# A nanobody against a Comamonas helix-turn-helix protein

## The starting design

The starting design is a nanobody that sits against a helix-turn-helix protein from Comamonas, using its framework as well as its CDR loops. All structures and binding effects here come from computation rather than measurement.

Target, possibly one domain of the protein: MIETPFQKHSDTSRSAAEAIADVAHTFKAKVLDAIQKAGVHGMTDEECARQLLLDPNTQRPRRVKLVEEKLVVDSGQRRKTLGGRNAIVWVSAQFKGNA

Starting nanobody: QVQLVESGGGLVQPGGSLRLSCAASGSTSNINIMGWYRQAPGEQRESVASMKRNGIAAYADSVKGRFTISRDNAKNTVALQMNSLKPEDTAVYYCHAEDKRGGYYTTYWGQGTQVTVSS

This is the structural model for those sequences.
Amino acid sequence: MIETPFQKHSDTSRSAAEAIADVAHTFKAKVLDAIQKAGVHGMTDEECARQLLLDPNTQRPRRVKLVEEKLVVDSGQRRKTLGGRNAIVWVSAQFKGNA
Amino acid sequence: QVQLVESGGGLVQPGGSLRLSCAASGSTSNINIMGWYRQAPGEQRESVASMKRNGIAAYADSVKGRFTISRDNAKNTVALQMNSLKPEDTAVYYCHAEDKRGGYYTTYWGQGTQVTVSS
């Protein structure tokens, strides 16, 4: 159980702050998990967002952070988005040599 | 055009073993990666094991030490030896191949074979 300090009267405020923090940690963890499960096949941002039912503006910053943390890398492959643009296929760092 | 056909699924008790096999046919000369994914109902299809033509293998952490992938490049087959099976291994297992030709990447999937681990 996570114990966080909070003001007694602020149950609603504490719950809101904890919900925002929990959602942010949950989304980054979910994005990483989805990309890891995709293995050498990988995922584009669009595919990942669709898989997780996330808005692109929610999914992409989490993937950006995962790349900064070197947990996710560019596979060197590209796939078409629904709009016809080439998108980077992202893989978990453990699959980096598979392209 | 590549077709993948899996075999070897079935019902087994916890602690048991199964061997899955997959044969690729058609235009197979440029298949670089073959492997196995699995999917339980309501879950994302997840990588189990994969092997490059040069023999380099990768495994999901949940199966390391229990599952072994092997590949015969001349026959274009890939096999998955599954030992010490657990109920959480229950899923449809899909053969997977990636074909790389002149900058094209094509992914092929088999129809899947059911593996059920239950007492």

Numbering is sequential along each chain, with no antibody scheme.

The binder's framework meets a target helix and the loop after it. Binder Y37 hydrogen-bonds to the backbone of target A38 and H41, and binder Q44 to that of A34. Binder E46 rests against target K37, with which binder S47 shares a backbone hydrogen bond. Among the CDRs, I33 lies against target V40 and N98, K52 reaches G97 and N98, Y105 meets Q77, and T107 meets H41.

Substitutions always refer to the binder. Each candidate is made from the best design so far and compared with it.

## CDR2 and CDR3 near target V40 and Q77

Under S50->V/Y105->K, predicted affinity drops sharply. In the starting design, S50 in CDR2 grazes target V40, and Y105 in CDR3 leans on the strand residue Q77. The candidate has no reliable placement on the target, so its contacts are unknown and neither substitution can be singled out.

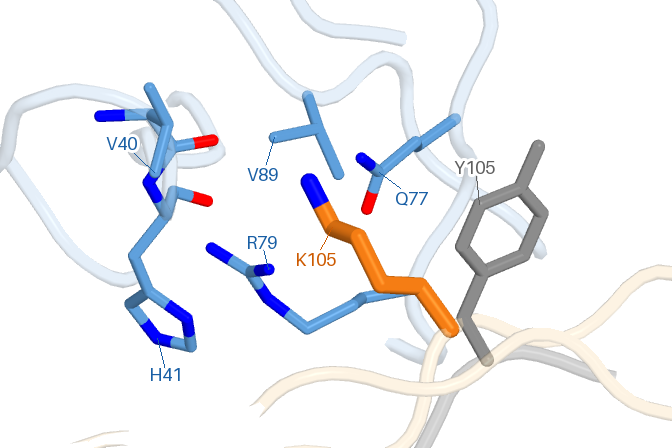
Y105->K laid onto the earlier pose near target V40, H41 and Q77, with the old side chain gray, the new one orange and target residues blue. In every panel, a dashed line is a polar contact in that particular model; only those that persist from model to model count as bonds in the text.

The short version for E98->T/T106->P: much worse predicted binding. Within CDR3, E98 brushes target V40, H41 and Q77, while T106 has no lasting contact. No dependable complex emerges. Proline restricts the backbone and may distort the loop, though shortening residue 98 could also matter.

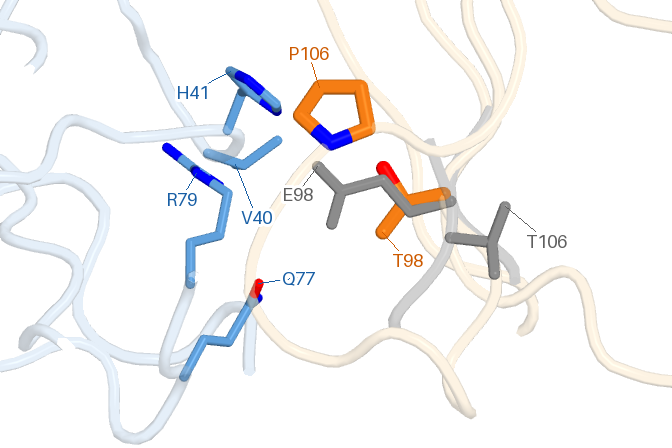
E98->T/T106->P overlaid on the earlier pose near target V40, H41 and Q77.

Within CDR2, the S50->E/A58->G change greatly decreases modelled affinity. S50 and A58 only skim target V40 and F95, respectively, and the candidate finds no clear seat. A charge beside a hydrophobic residue or a more flexible backbone could be responsible.

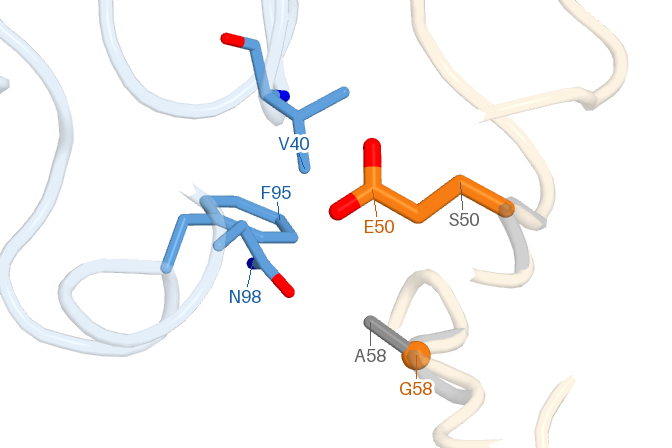
S50->E/A58->G overlaid on the earlier pose near target V40 and F95.

Per the predictions, Y105->D appears to compromise binding severely. The tyrosine's contact with target Q77 gives way to an uncertain arrangement of the whole complex. A short, charged aspartate probably cannot cover the same surface.

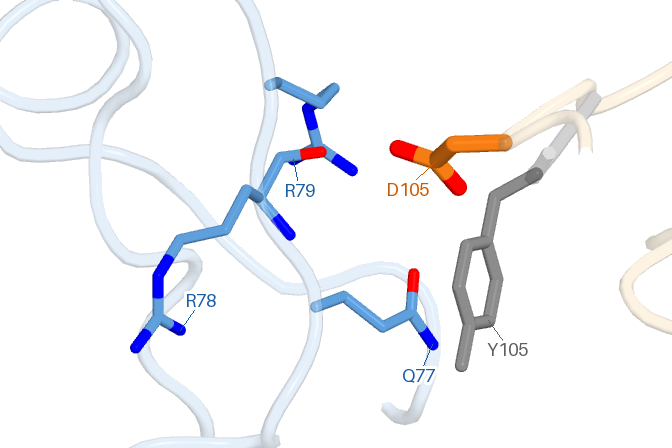
Y105->D overlaid on the earlier pose beside target Q77, R78 and R79.

As far as predicted binding goes, S50->G/Y105->M is highly detrimental. Glycine removes the small side chain near target V40, and methionine replaces the ring at Q77. The candidate cannot be placed reliably, so a hydrophobic residue at 105 is not sufficient in this pairing.

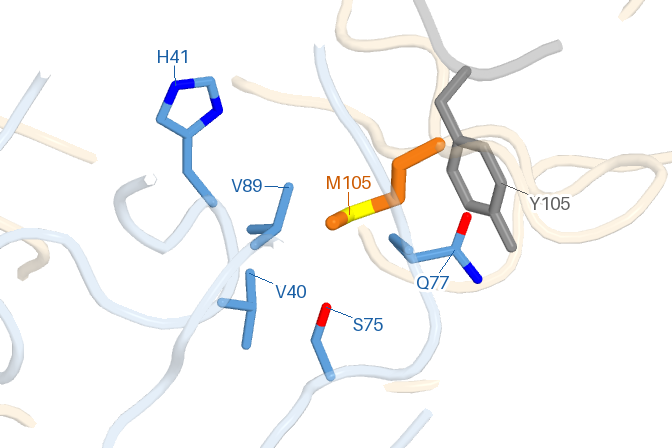
Y105->M near target V40, H41 and Q77.

## CDR2 at target G97 and N98

Under K52->D, computed affinity falls steeply. K52 hydrogen-bonds to the backbone of target G97 and lies along N98, whereas the aspartate candidate has no settled position. Lysine offers a long reach and a donor for a backbone carbonyl, and losing both may explain the drop.

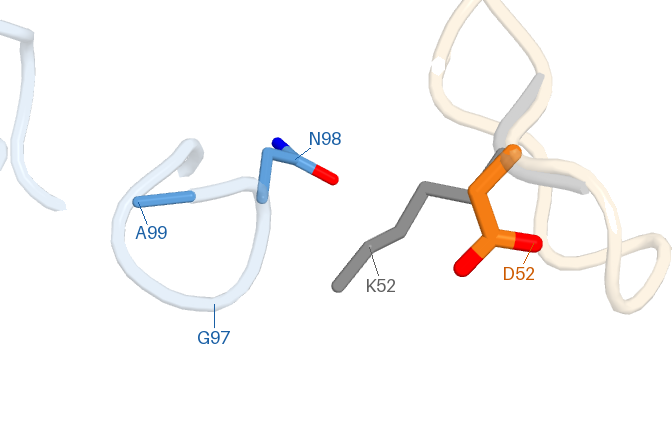
K52->D overlaid on the earlier pose beside target G97 and N98.

For K52->L/T107->D, the forecast is much worse binding. Leucine cannot make the side-chain hydrogen bond to target G97, and aspartate adds a charge where T107 in CDR3 touches H41. Either could account for the absence of a convincing complex.

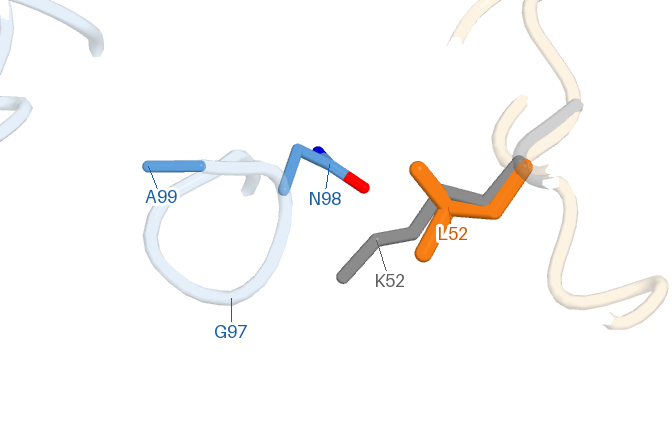
K52->L overlaid on the earlier pose beside target G97 and N98.

The K52->D/R53->K change markedly decreases the binder's predicted affinity. R53 has no persistent target contact, and the placement is again unresolved. The conservative swap at 53 does not make up for the aspartate at 52.

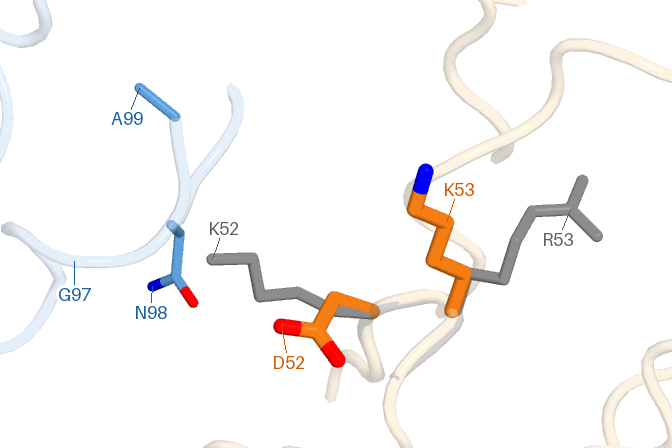
K52->D/R53->K overlaid on the earlier pose near target G97, N98 and A99.

In the modelling, K52->R/Y105->G appears to undermine binding badly. Arginine keeps a positive donor that might reach target G97, but glycine removes the side chain facing Q77. With both changed and no trustworthy structure, arginine's own effect remains open.

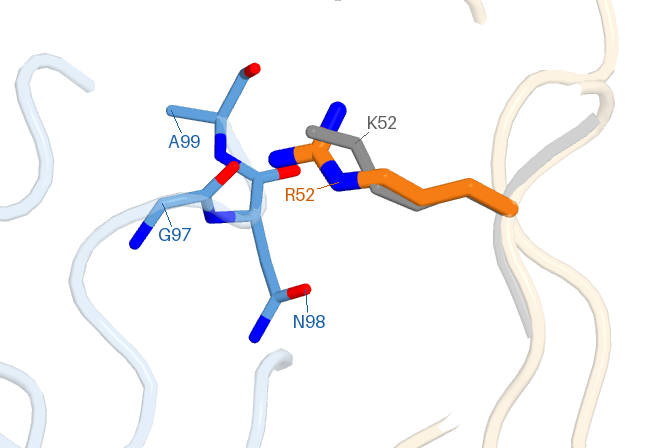
K52->R overlaid on the earlier pose beside target G97 and N98.

## CDR1 and CDR3 at target V40, H41 and N98

For expected binding, H96->F/T107->V is strongly detrimental. In CDR3, H96 lightly touches target V40 and H41, and T107 rests on H41. Both replacements keep roughly the same shape but remove polar groups, which may be why the candidate has no definite placement.

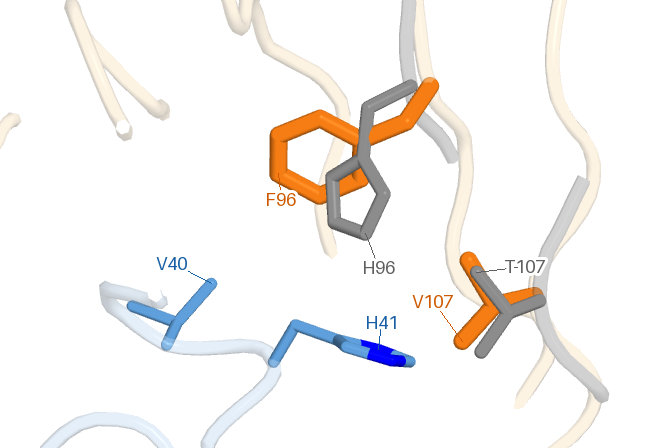
H96->F/T107->V overlaid on the earlier pose beside target V40 and H41.

Under I33->Y, predicted affinity goes up. In CDR1, isoleucine contacts target V40 and N98, while tyrosine contacts V40 and F95. The larger ring plausibly covers these hydrophobic loop residues better. This candidate becomes the best design so far, and Y33 is carried forward.

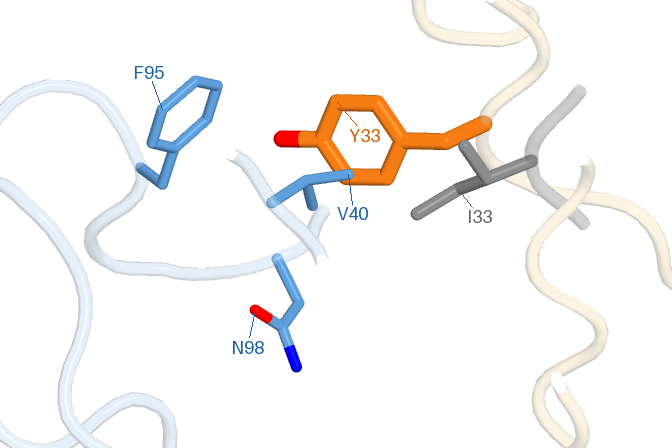
I33->Y among target V40, F95 and N98.

The short version for H96->S/T107->D: far weaker binding is expected. In the best design so far, T107 both touches and hydrogen-bonds to target H41, with binder H96 at the edge of V40 and H41. The candidate yields no credible complex. Aspartate may suit H41 poorly, although both candidates carrying it have a second substitution.

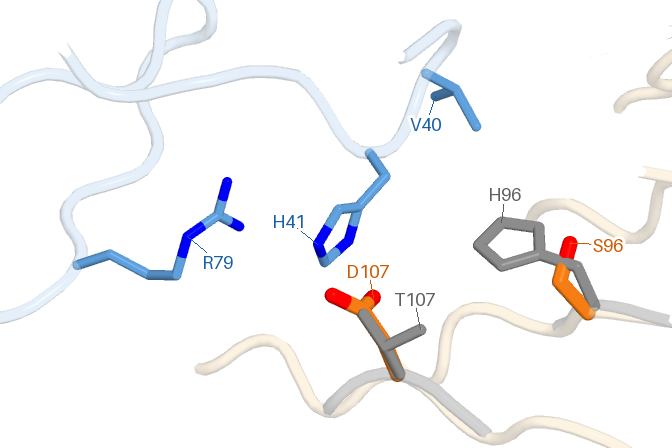
H96->S/T107->D overlaid on the earlier pose near target V40 and H41.

Within CDR3, the K100->G change sharply decreases computed affinity. K100 only grazes target N98, yet without it the binder's position becomes uncertain. So faint a contact does not explain the result, but glycine may loosen the loop.

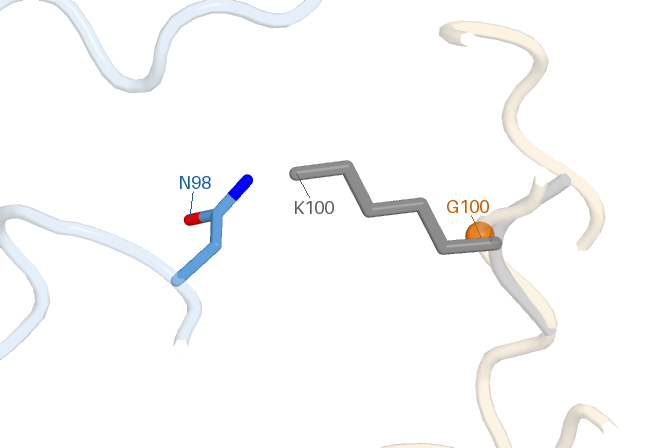
K100->G overlaid on the earlier pose beside target N98.

## The CDRs around target F95, V40 and Q77

Per the predictions, A58->Y/T107->S appears to boost binding. A58 now touches target F95, and tyrosine extends that contact to Q94. Serine keeps the hydrogen bond to H41 while giving up threonine's close packing. The added aromatic surface is a plausible source of the gain, but neither substitution is tested alone. Both enter the best design so far.

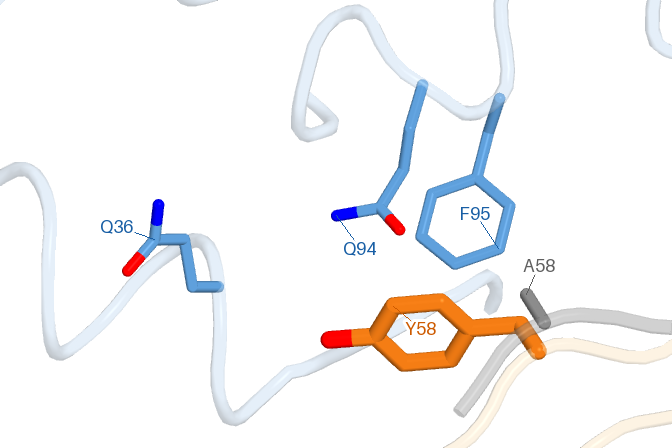
A58->Y near target Q94 and F95.

As far as modelled binding goes, N32->R/Y58->W is about neutral. In CDR1, arginine makes fuller contact with target N98 than asparagine does. Tryptophan keeps the contacts with Q94 and F95 and adds a hydrogen bond to Q94. The extra contacts bring no clear benefit, perhaps because exposed polar groups already interact well with water. N32 and Y58 stay.

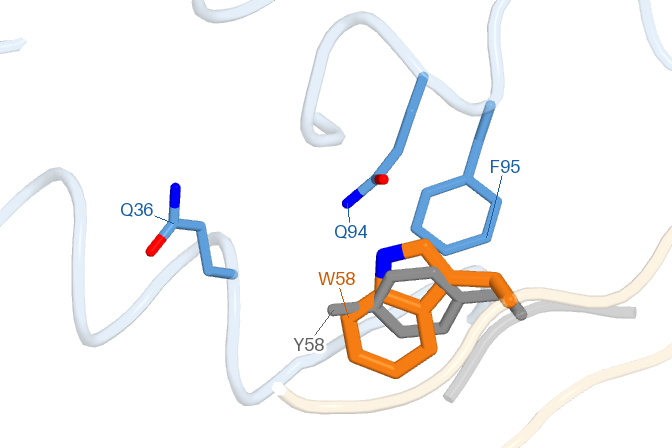
Y58->W near target Q94 and F95.

Under Y33->R/Y58->H, expected affinity goes down a long way. In the best design so far, Y33 lies against target V40 and N98, and Y58 against Q94 and F95. The candidate has no reliable binding arrangement. A charged chain and a smaller, polar ring probably suit this partly hydrophobic surface less well.

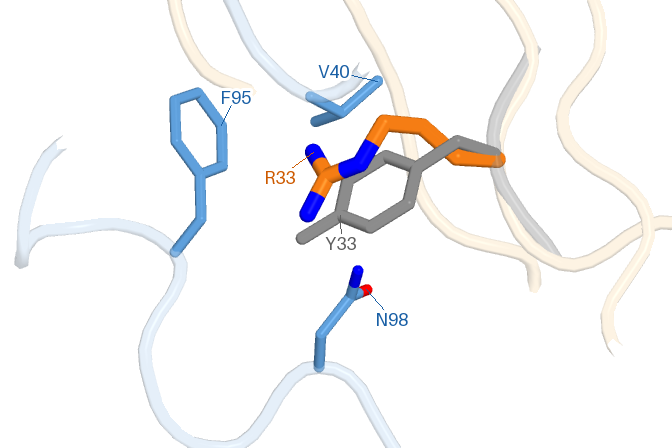
Y33->R overlaid on the earlier pose near target V40, F95 and N98.

For E98->L/Y105->L, the prediction is better binding. Binder E98, which by now hydrogen-bonds to target Q77, becomes a leucine resting against V40. L105 keeps the contact with Q77 and adds a hydrogen bond to it involving the backbone, while binder K100 gains contact with target A99. Nonpolar cover for V40 and a small shift of CDR3 may both contribute. Both substitutions are kept.

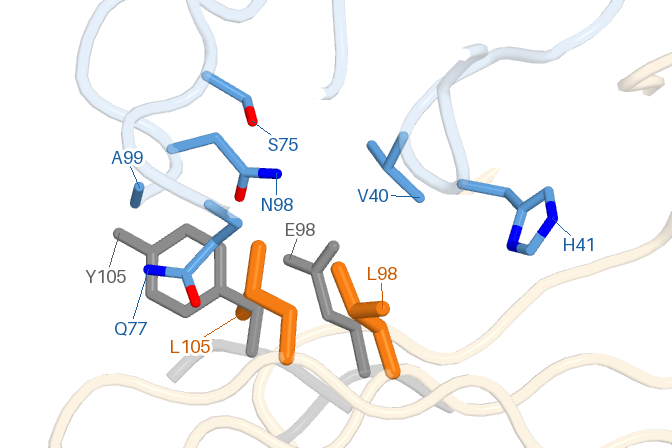
E98->L/Y105->L near target V40, H41, Q77 and A99.

## The whole interface

The best design overall carries I33->Y/A58->Y/E98->L/Y105->L/T107->S. It is predicted to bind far better than the starting design, and its interface is modelled with confidence.

Final nanobody: QVQLVESGGGLVQPGGSLRLSCAASGSTSNINYMGWYRQAPGEQRESVASMKRNGIAYYADSVKGRFTISRDNAKNTVALQMNSLKPEDTAVYYCHALDKRGGYLTSYWGQGTQVTVSS

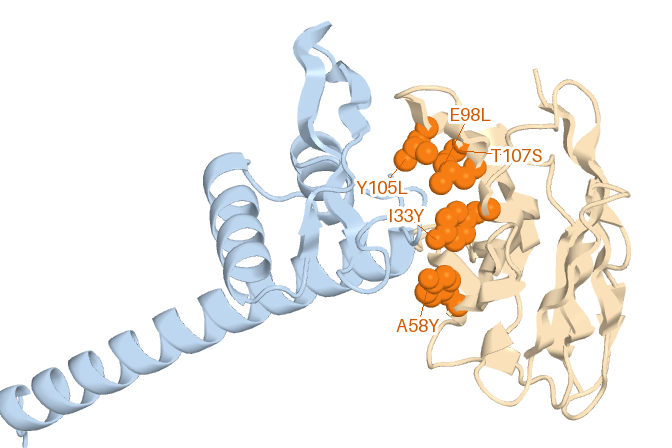
The final complex, with the target pale blue, the binder pale orange and side chains that differ from the start as orange spheres.

## What this target wants from a binder

The predictions favor hydrophobic cover for target V40 and F95. Binder Y33 and L98 meet V40, and Y58 meets F95. Of these substitutions, only Y33 shows its benefit in isolation. Tryptophan at 58, paired with R32, does about as well as tyrosine.

Around that patch, the favored design has a small hydroxyl side chain at 107 for target H41, which binder W109 also touches. Binder L105, introduced together with L98, meets target Q77, and binder K100 hydrogen-bonds to the backbone of target A99. Framework residues Y37, Q44, E46 and S47 hold the target's A34–H41 stretch, largely through its backbone, though no candidate tests alternatives there.

The clearest things to avoid are aspartate at binder 52 or 105 and glycine at 100, each predicted to weaken binding greatly on its own. Substitutions at 50 and 96, aspartate or valine at 107, proline at 106, and R33 with H58 also fare poorly, but only paired changes support those cautions.